Student: How can a nanobody grip a site on a PWWP domain-containing protein where glycine- and proline-rich loop surface lies beside a largely polar helix? It has to accommodate nonpolar patches, exposed backbone and charged side chains together.

The target is: MEPLQLVWAKCRGYPWYPALIIDPKMPKGFIYNGVPLPVPPQDVLNLKKNYSHEPILYLVLFFDVKRTWQWLPPNKLELLGIDKAVDQAKMVESRKPTERKAVKKAFGDAMQFRKQVDGGK

The starting nanobody is: EVQLVESGGGLVQPGRSLTLSCAASGSISDDDAMGWYRQAPGKQRELVAAIRLDNTYYADSVKGRFTISRDNAKNSIYLQMNSLRPEDTALYYCARFDPDVILYIYWGQGTQVTVSS

Predicted complex (target, then binder):
């Protein structure tokens, strides 16, 4: 997995949720194929030390309303937008209608990001 | 709340130039991402150019012909459009990108550019 790939990301107590892998060392002001990327806050970057037992960590930015940042190991990430059956299964996984609606909205936002990035090259 | 006002559109002959301007009513810093989109009739709105700090982006269709710039003293961005083609005919929108929500955009009203003989 590499920076700027779209992923399903899993936090305890939440459904698999659309997110973007961000390079924590990304230069300030970077515009990726026409998409300005949010800069990780310093307090988020500082939290990496709390996961020192993990050999590999990825920084993800969720497509939730608040645009939450999280450090996650690879086993909590799966590629998004590659297999339609996997994507559909994750969008209907939660038994809560409000969560399913939020996940579907976030998936749409992730696909819009891909469309711009792919079209902008 | 920031308002965006475009100007400088018009009718021009192919091969000519135009400069579009976009004035923002609120304070804008170099760290704010700004850009230009265009929408031709029957087409989806597409990103033309973007600027943030020293970084710029151009769509392939306009590279080498269009130049985006920023004047912080005037809270404005510009699009210099050279070697205009009929295919550049569109409604051009100024855009300010939300700093936190990827691809959430604050739009201007648009200025029409028509390139025709």
């Amino acid at each position: 997995m590499e920076p700027l790939q779209l992923v399903w990301a899993k936090c305890r107590g939440y459904p698999w949720y659309p997110a973007l892998i961000i390079d924590p060392k990304m230069p300030k002001g970077f515009i990726y194929n026409g998409v300005p990327l949010p800069v990780p806050p310093q307090d988020v970057l500082n939290l990496k030390k709390n996961y020192s037992h993990e050999p590999i960590l990825y920084l993800v930015l969720f497509f939730d309303v608040k645009r939450t940042w999280q450090w996650l190991p690879p086993n909590k990430l799966e590629l998004l937008g590659i297999d339609k059956a996997v994507d559909q299964a994750k969008m209907v996984e939660s038994r809560k209608p409000t969560e399913r609606k939020a996940v579907k909205k976030a998936f749409g936002d992730a696909m819009q990001f891909r469309k711009q990035v792919d079209g902008g090259k | 709340e920031v308002q965006l006002v475009e100007s400088g559109g018009g009718l021009v002959q192919p091969g000519r130039s135009l400069t579009l301007s976009c004035a923002a009513s609120g304070s804008i810093s170099d760290d704010d991402a700004m850009g230009w989109y265009r929408q031709a009739p029957g087409k989806q709105r597409e990103l033309v150019a973007a600027i943030r700090l020293d970084n710029t982006y151009y769509a392939d269709s306009v590279k080498g012909r269009f130049t985006i710039s920023r004047d912080n003293a005037k809270n404005s961005i510009y699009l210099q459009m050279n070697s205009l083609r009929p295919e550049d005919t569109a409604l051009y929108y100024c855009a300010r990108f939300d700093p936190d929500v990827i691809l959430y955009i604050y739009w201007g009203q648009g200025t029409q550019v028509t390139v025709s003989s």

Tutor: All structures and binding outcomes here are computed predictions, not experimental measurements. Numbering is sequential along each chain, with no antibody scheme. Initially, the binder's CDR2 lies along the target loop around G29 and I31, while CDR3 reaches target P36, F63, R67 and the helix around Q112.

Student: What does I102->W do in CDR3?

Tutor: It is predicted to be very harmful. The isoleucine rests against target P38 and F63, whereas the tryptophan candidate has no reliable binding pose. The larger ring probably does not fit.

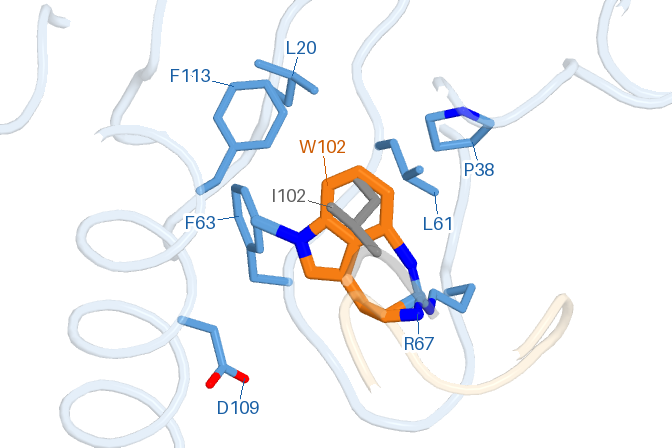
Binder I102->W is shown with the old side chain gray, the new one orange, and target residues including P38, F63 and R67 blue. Each close-up shows one of several predicted models, with close polar atoms joined by dashes; only those that persist from model to model count as bonds in the text.

Student: And R52->F in CDR2?

Tutor: This substitution is predicted to be helpful and is carried forward. Phenylalanine gives up arginine's hydrogen bond to the target L37 backbone, but keeps target G29 and I31 and adds P36. A flat ring seems to suit this nonpolar stretch. Binder I102 also gains a backbone hydrogen bond to target R67.

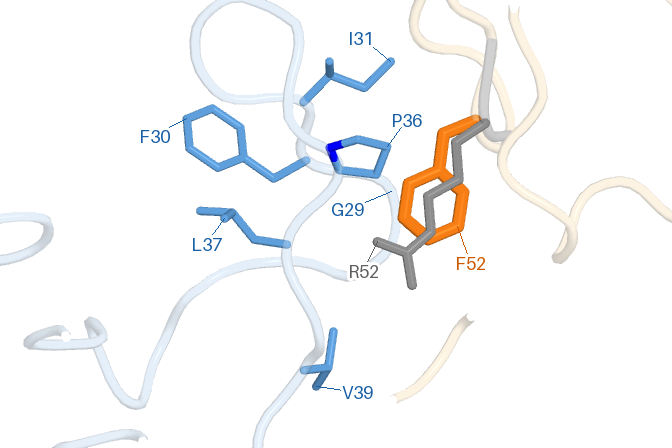
Binder R52->F is shown near target G29, I31, P36 and L37.

Student: Building on that, what about Y57->M?

Tutor: The prediction is strongly harmful. This CDR2 tyrosine covers target I31, N33, G34 and G120 and hydrogen-bonds to the G120 backbone. Methionine yields no convincing complex, perhaps because a flexible chain cannot replace a broad ring.

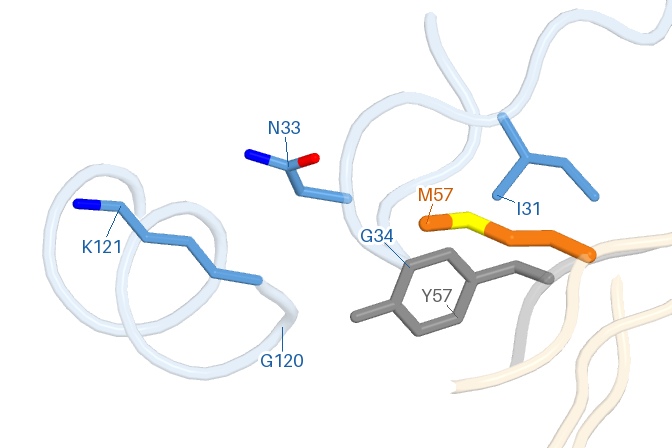
Binder Y57->M appears beside target I31, N33, G34 and G120.

Student: Suppose Y57->S, F97->Y, P99->L and I102->Q come together?

Tutor: They are predicted to be very harmful, leaving the pose uncertain. Besides removing the ring at 57, they alter CDR3 where it meets target P36, grazes P38 and lies against F63. No single substitution can be blamed.

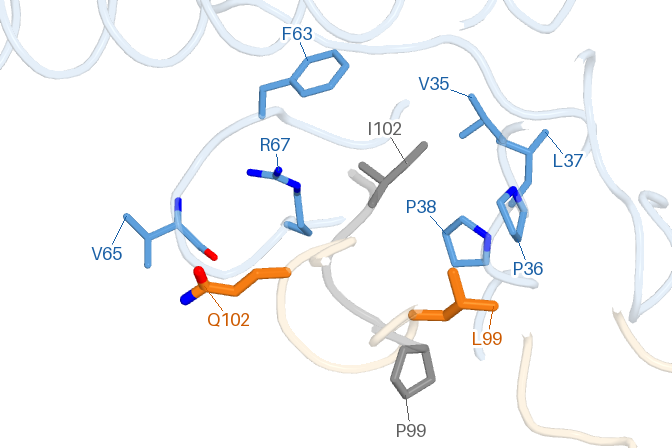
Binder I102->Q and P99->L are laid onto the earlier pose near target P38, F63 and R67.

Student: How does L103->T fare?

Tutor: It is expected to be highly harmful. This CDR3 leucine nestles against target V35, Q112 and F113, and with threonine the binder cannot be placed reliably. A shorter, more polar side chain may fill that space poorly.

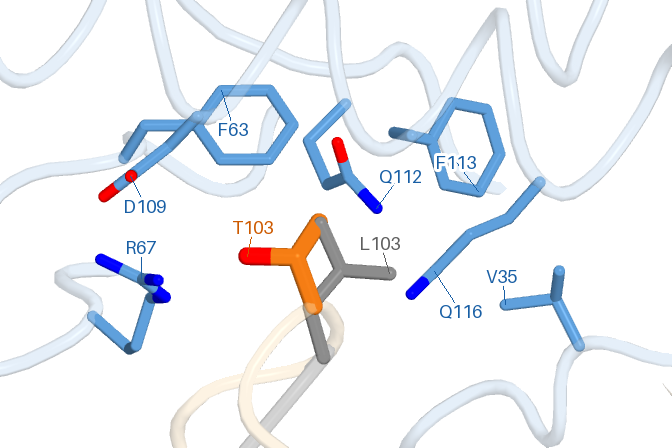
Binder L103->T is drawn with target V35, Q112 and F113.

Student: What of D31->E, F97->N, V101->A and I102->V combined?

Tutor: That set is predicted to be very harmful, with no dependable pose. It changes the CDR1 residue that forms a salt bridge with target K28 and shrinks the CDR3 side chains facing target P36, R67 and F63. Their effects cannot be separated.

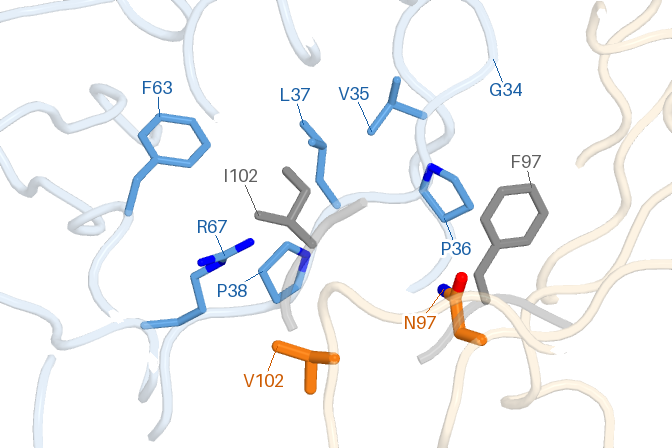
Binder I102->V and F97->N are overlaid on the earlier pose near target P36, F63 and R67.

Student: And F97->V by itself?

Tutor: Severely harmful, according to the prediction. The CDR3 phenylalanine sits on target P36, and valine gives no trustworthy complex. Aromatic faces often pair well with proline rings, and valine probably cannot supply that surface.

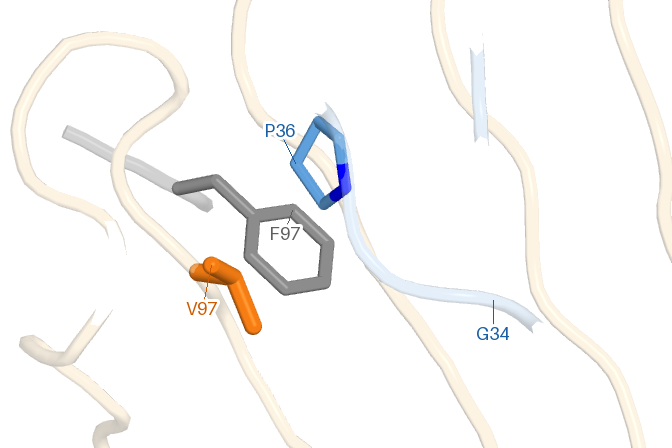
Binder F97->V is shown beside target G34 and P36.

Student: What happens with D100->S in CDR3?

Tutor: It is predicted to be harmful, though less drastically. Both side chains only graze target R67, and binder I102 and L103 even gain contacts, so the contacts do not explain this result.

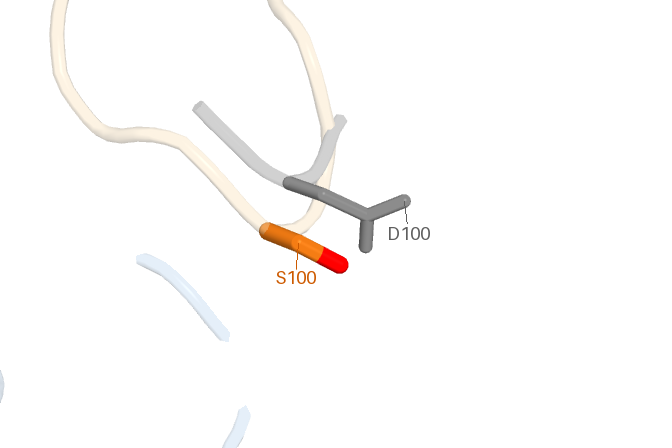
Binder D100->S is shown with no target residue close enough to draw.

Student: How about D31->I, L53->S, N55->G and V101->K?

Tutor: Together they are predicted to be very harmful. The original residues supply the salt bridge to target K28, packing against K28 and G29, a hydrogen bond to G29, and contact with R67. This candidate has no credible pose, and the cause cannot be narrowed to one position.

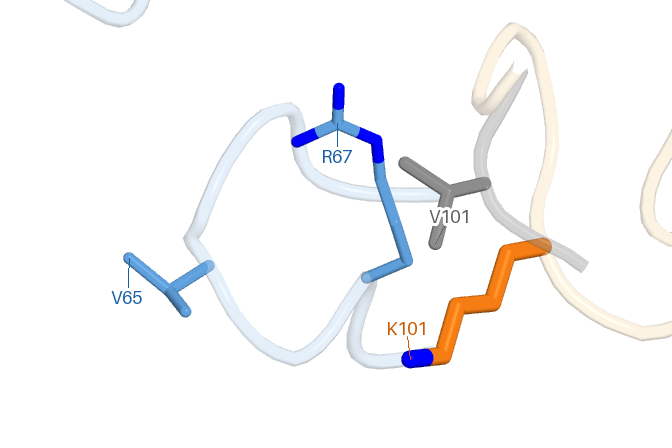
Binder V101->K appears near target V65 and R67.

Student: What does N55->M do alone?

Tutor: A strongly harmful effect is predicted. This CDR2 asparagine hydrogen-bonds to the backbone of target G29. Methionine has no amide to do so, which may be why no clear pose emerges.

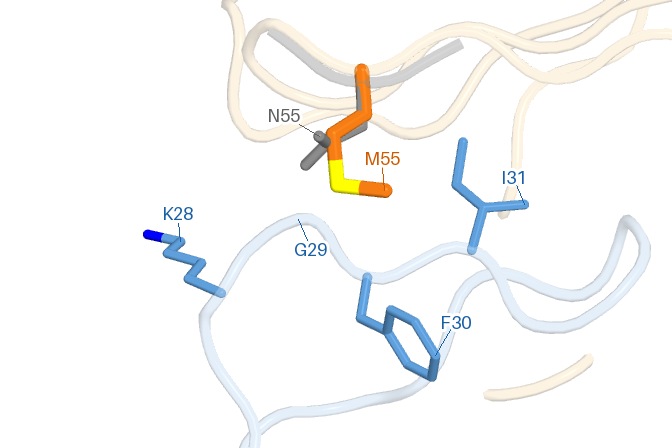
Binder N55->M is laid onto the earlier pose beside target K28, G29, F30 and I31.

Student: And L53->G, Y57->F, D100->Y and V101->K together?

Tutor: This combination is predicted to be helpful, and all four join F52 in the best design so far. G53 lets go of target K28 and G29. F57 keeps tyrosine's packing without its hydrogen bond, Y100 brushes target P38 and R67, and K101 reaches target K66 as well as R67. Binder I102 and L103 also pick up target L61 and D109, respectively. The credit belongs to the group.

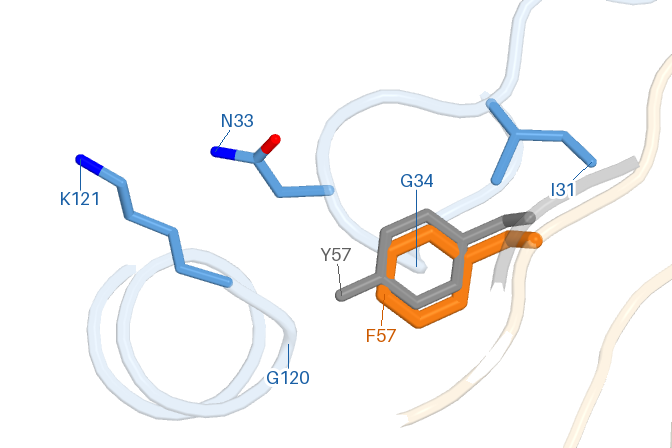
Binder Y57->F is drawn with target I31, N33, G34 and G120.

Student: From there, what about L103->G?

Tutor: It is predicted to be very harmful. Leucine's packing against target D109, Q112 and F113 gives way to a backbone hydrogen bond with Q116, and binder Q44 loses its bond to target K115. As with threonine, the helix appears to need more nonpolar bulk against it.

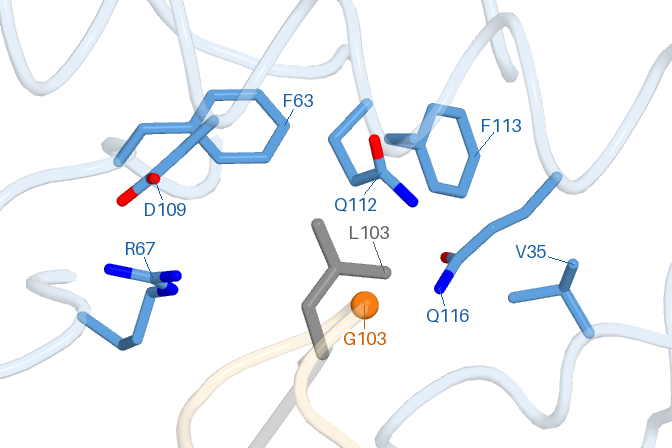
Binder L103->G is shown near target D109, Q112, F113 and Q116.

Student: What does P99->V do?

Tutor: The prediction is that it is helpful, so it is kept. Proline only skims target P38, while valine settles against it. Binder Y100 now rests on P38 too, and F52 gains target F30, although binder D31 and I102 lose some packing. Valine may let CDR3 sit more snugly.

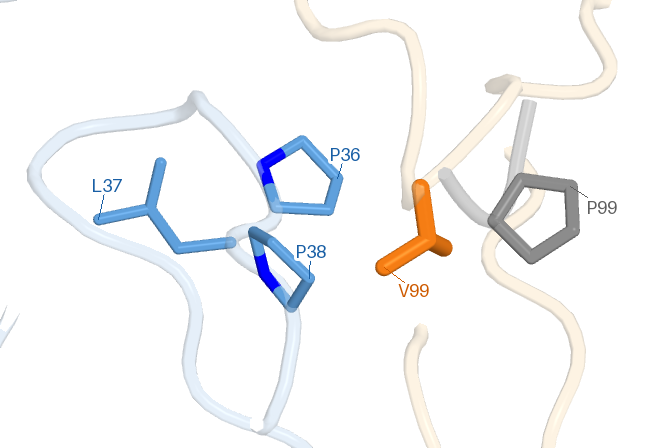
Binder P99->V appears beside target P36, L37 and P38.

Student: And V99->K at the same position?

Tutor: Lysine is predicted to be highly harmful. It makes only glancing contact with target P38 and V39, and the contacts that binder F52 and Y100 gain alongside valine disappear. A long, charged chain seems ill suited to this nonpolar patch.

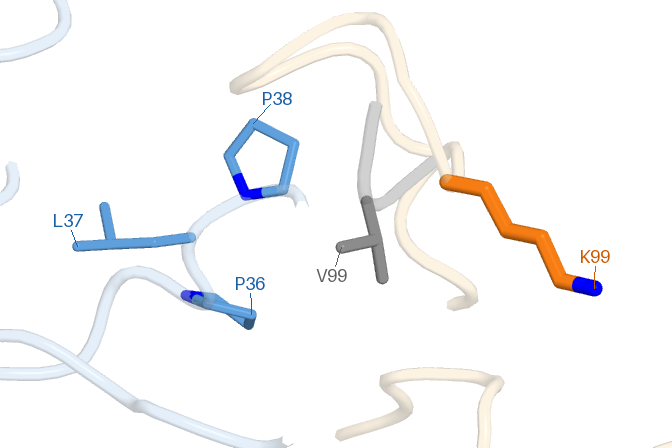
Binder V99->K is drawn with target P36, L37 and P38.

Student: What if F57->Y restores the tyrosine?

Tutor: That is predicted to be harmless, with essentially no change, so F57 stays. Tyrosine still covers target I31, N33 and G34, and meets G120 through a hydrogen bond to its backbone in place of packing. The ring appears to matter more than the hydroxyl.

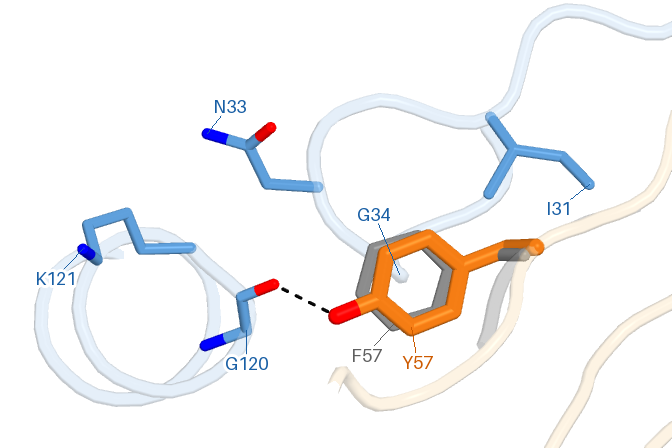
Binder F57->Y is shown near target I31, N33, G34 and G120.

Student: How does F97->W compare with the best design so far?

Tutor: It is expected to be harmful. Tryptophan still lies on target P36, and binder V99 and K101 gain contacts, so the contacts offer no clear reason.

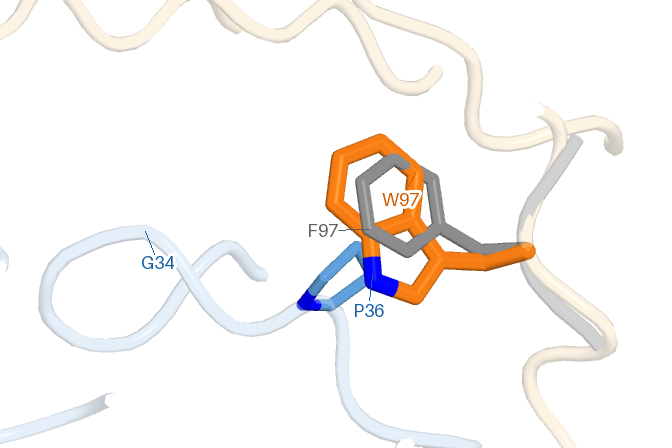
Binder F97->W appears beside target G34 and P36.

Student: What about N55->I?

Tutor: It is predicted to be very harmful, with no reliable complex. Like methionine, isoleucine cannot make asparagine's side-chain hydrogen bond to target G29, which suggests that this bond matters.

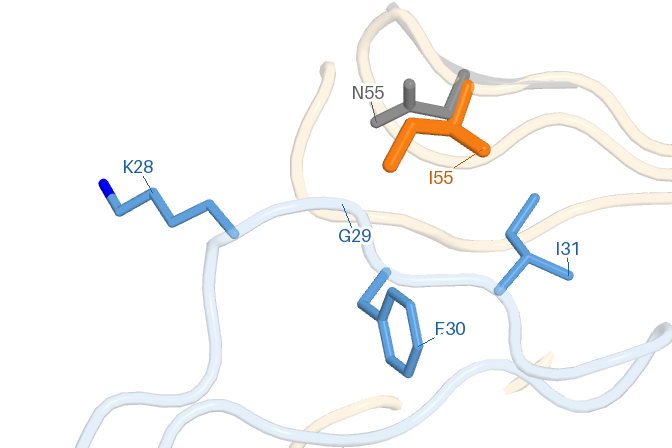
Binder N55->I is overlaid on the earlier pose near target K28, G29, F30 and I31.

Student: And F52->L?

Tutor: Leucine is predicted to be severely harmful. It retains target G29 and I31 but loses F30 and P36, while binder V99 and Y100 no longer sit against target P38. Being nonpolar is apparently insufficient without the ring's reach.

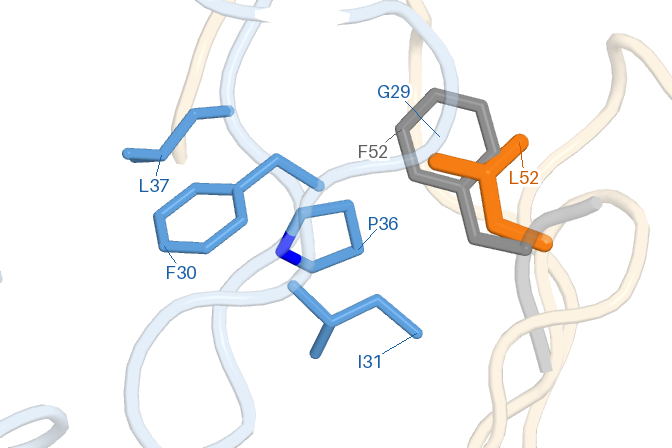
Binder F52->L is drawn with target G29, F30, I31 and P36.

Student: What does V99->Y do?

Tutor: A very harmful effect is predicted. Tyrosine contacts target V39 instead of P38, binder Y100 also loses its packing there, and binder F52 loses target F30. The ring is probably too large for valine's place.

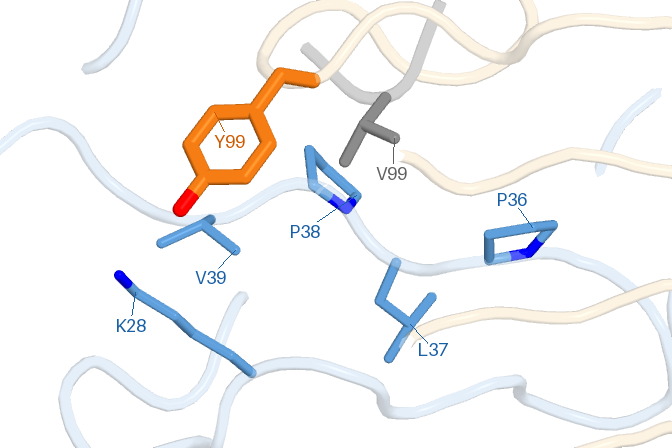
Binder V99->Y is shown near target P36, P38 and V39.

Student: Which candidate is best overall?

Tutor: The one carrying R52->F, L53->G, Y57->F, P99->V, D100->Y and V101->K. It is predicted to be far better than the start, with a confidently modelled interface.

Its sequence is: EVQLVESGGGLVQPGRSLTLSCAASGSISDDDAMGWYRQAPGKQRELVAAIFGDNTFYADSVKGRFTISRDNAKNSIYLQMNSLRPEDTALYYCARFDVYKILYIYWGQGTQVTVSS

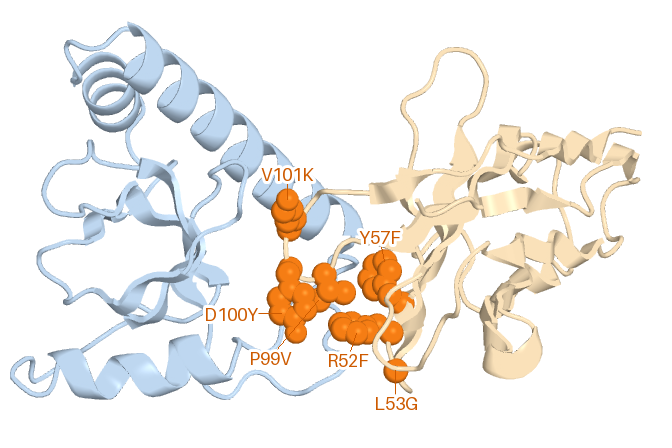
The whole complex shows the target pale blue and the binder pale orange, with side chains that differ from the start as orange spheres.

Student: So what does this target want from a binder?

Tutor: The predictions favor aromatic rings along the target loop from G29 to P36: phenylalanine at binder 52 and 97, and phenylalanine or tyrosine at 57. Beside them, they favor asparagine at 55 for its hydrogen bond to the target G29 backbone.

In CDR3, they favor well-fitted aliphatic side chains: V99 against target P38, I102 against target L61 and F63, and L103 against the helix. Binder G53, Y100 and K101 are supported only as part of a combination.

They argue against removing the favored rings, putting tryptophan at 97 or 102, making 55 nonpolar, shortening 103, or placing serine at 100 or lysine or tyrosine at 99.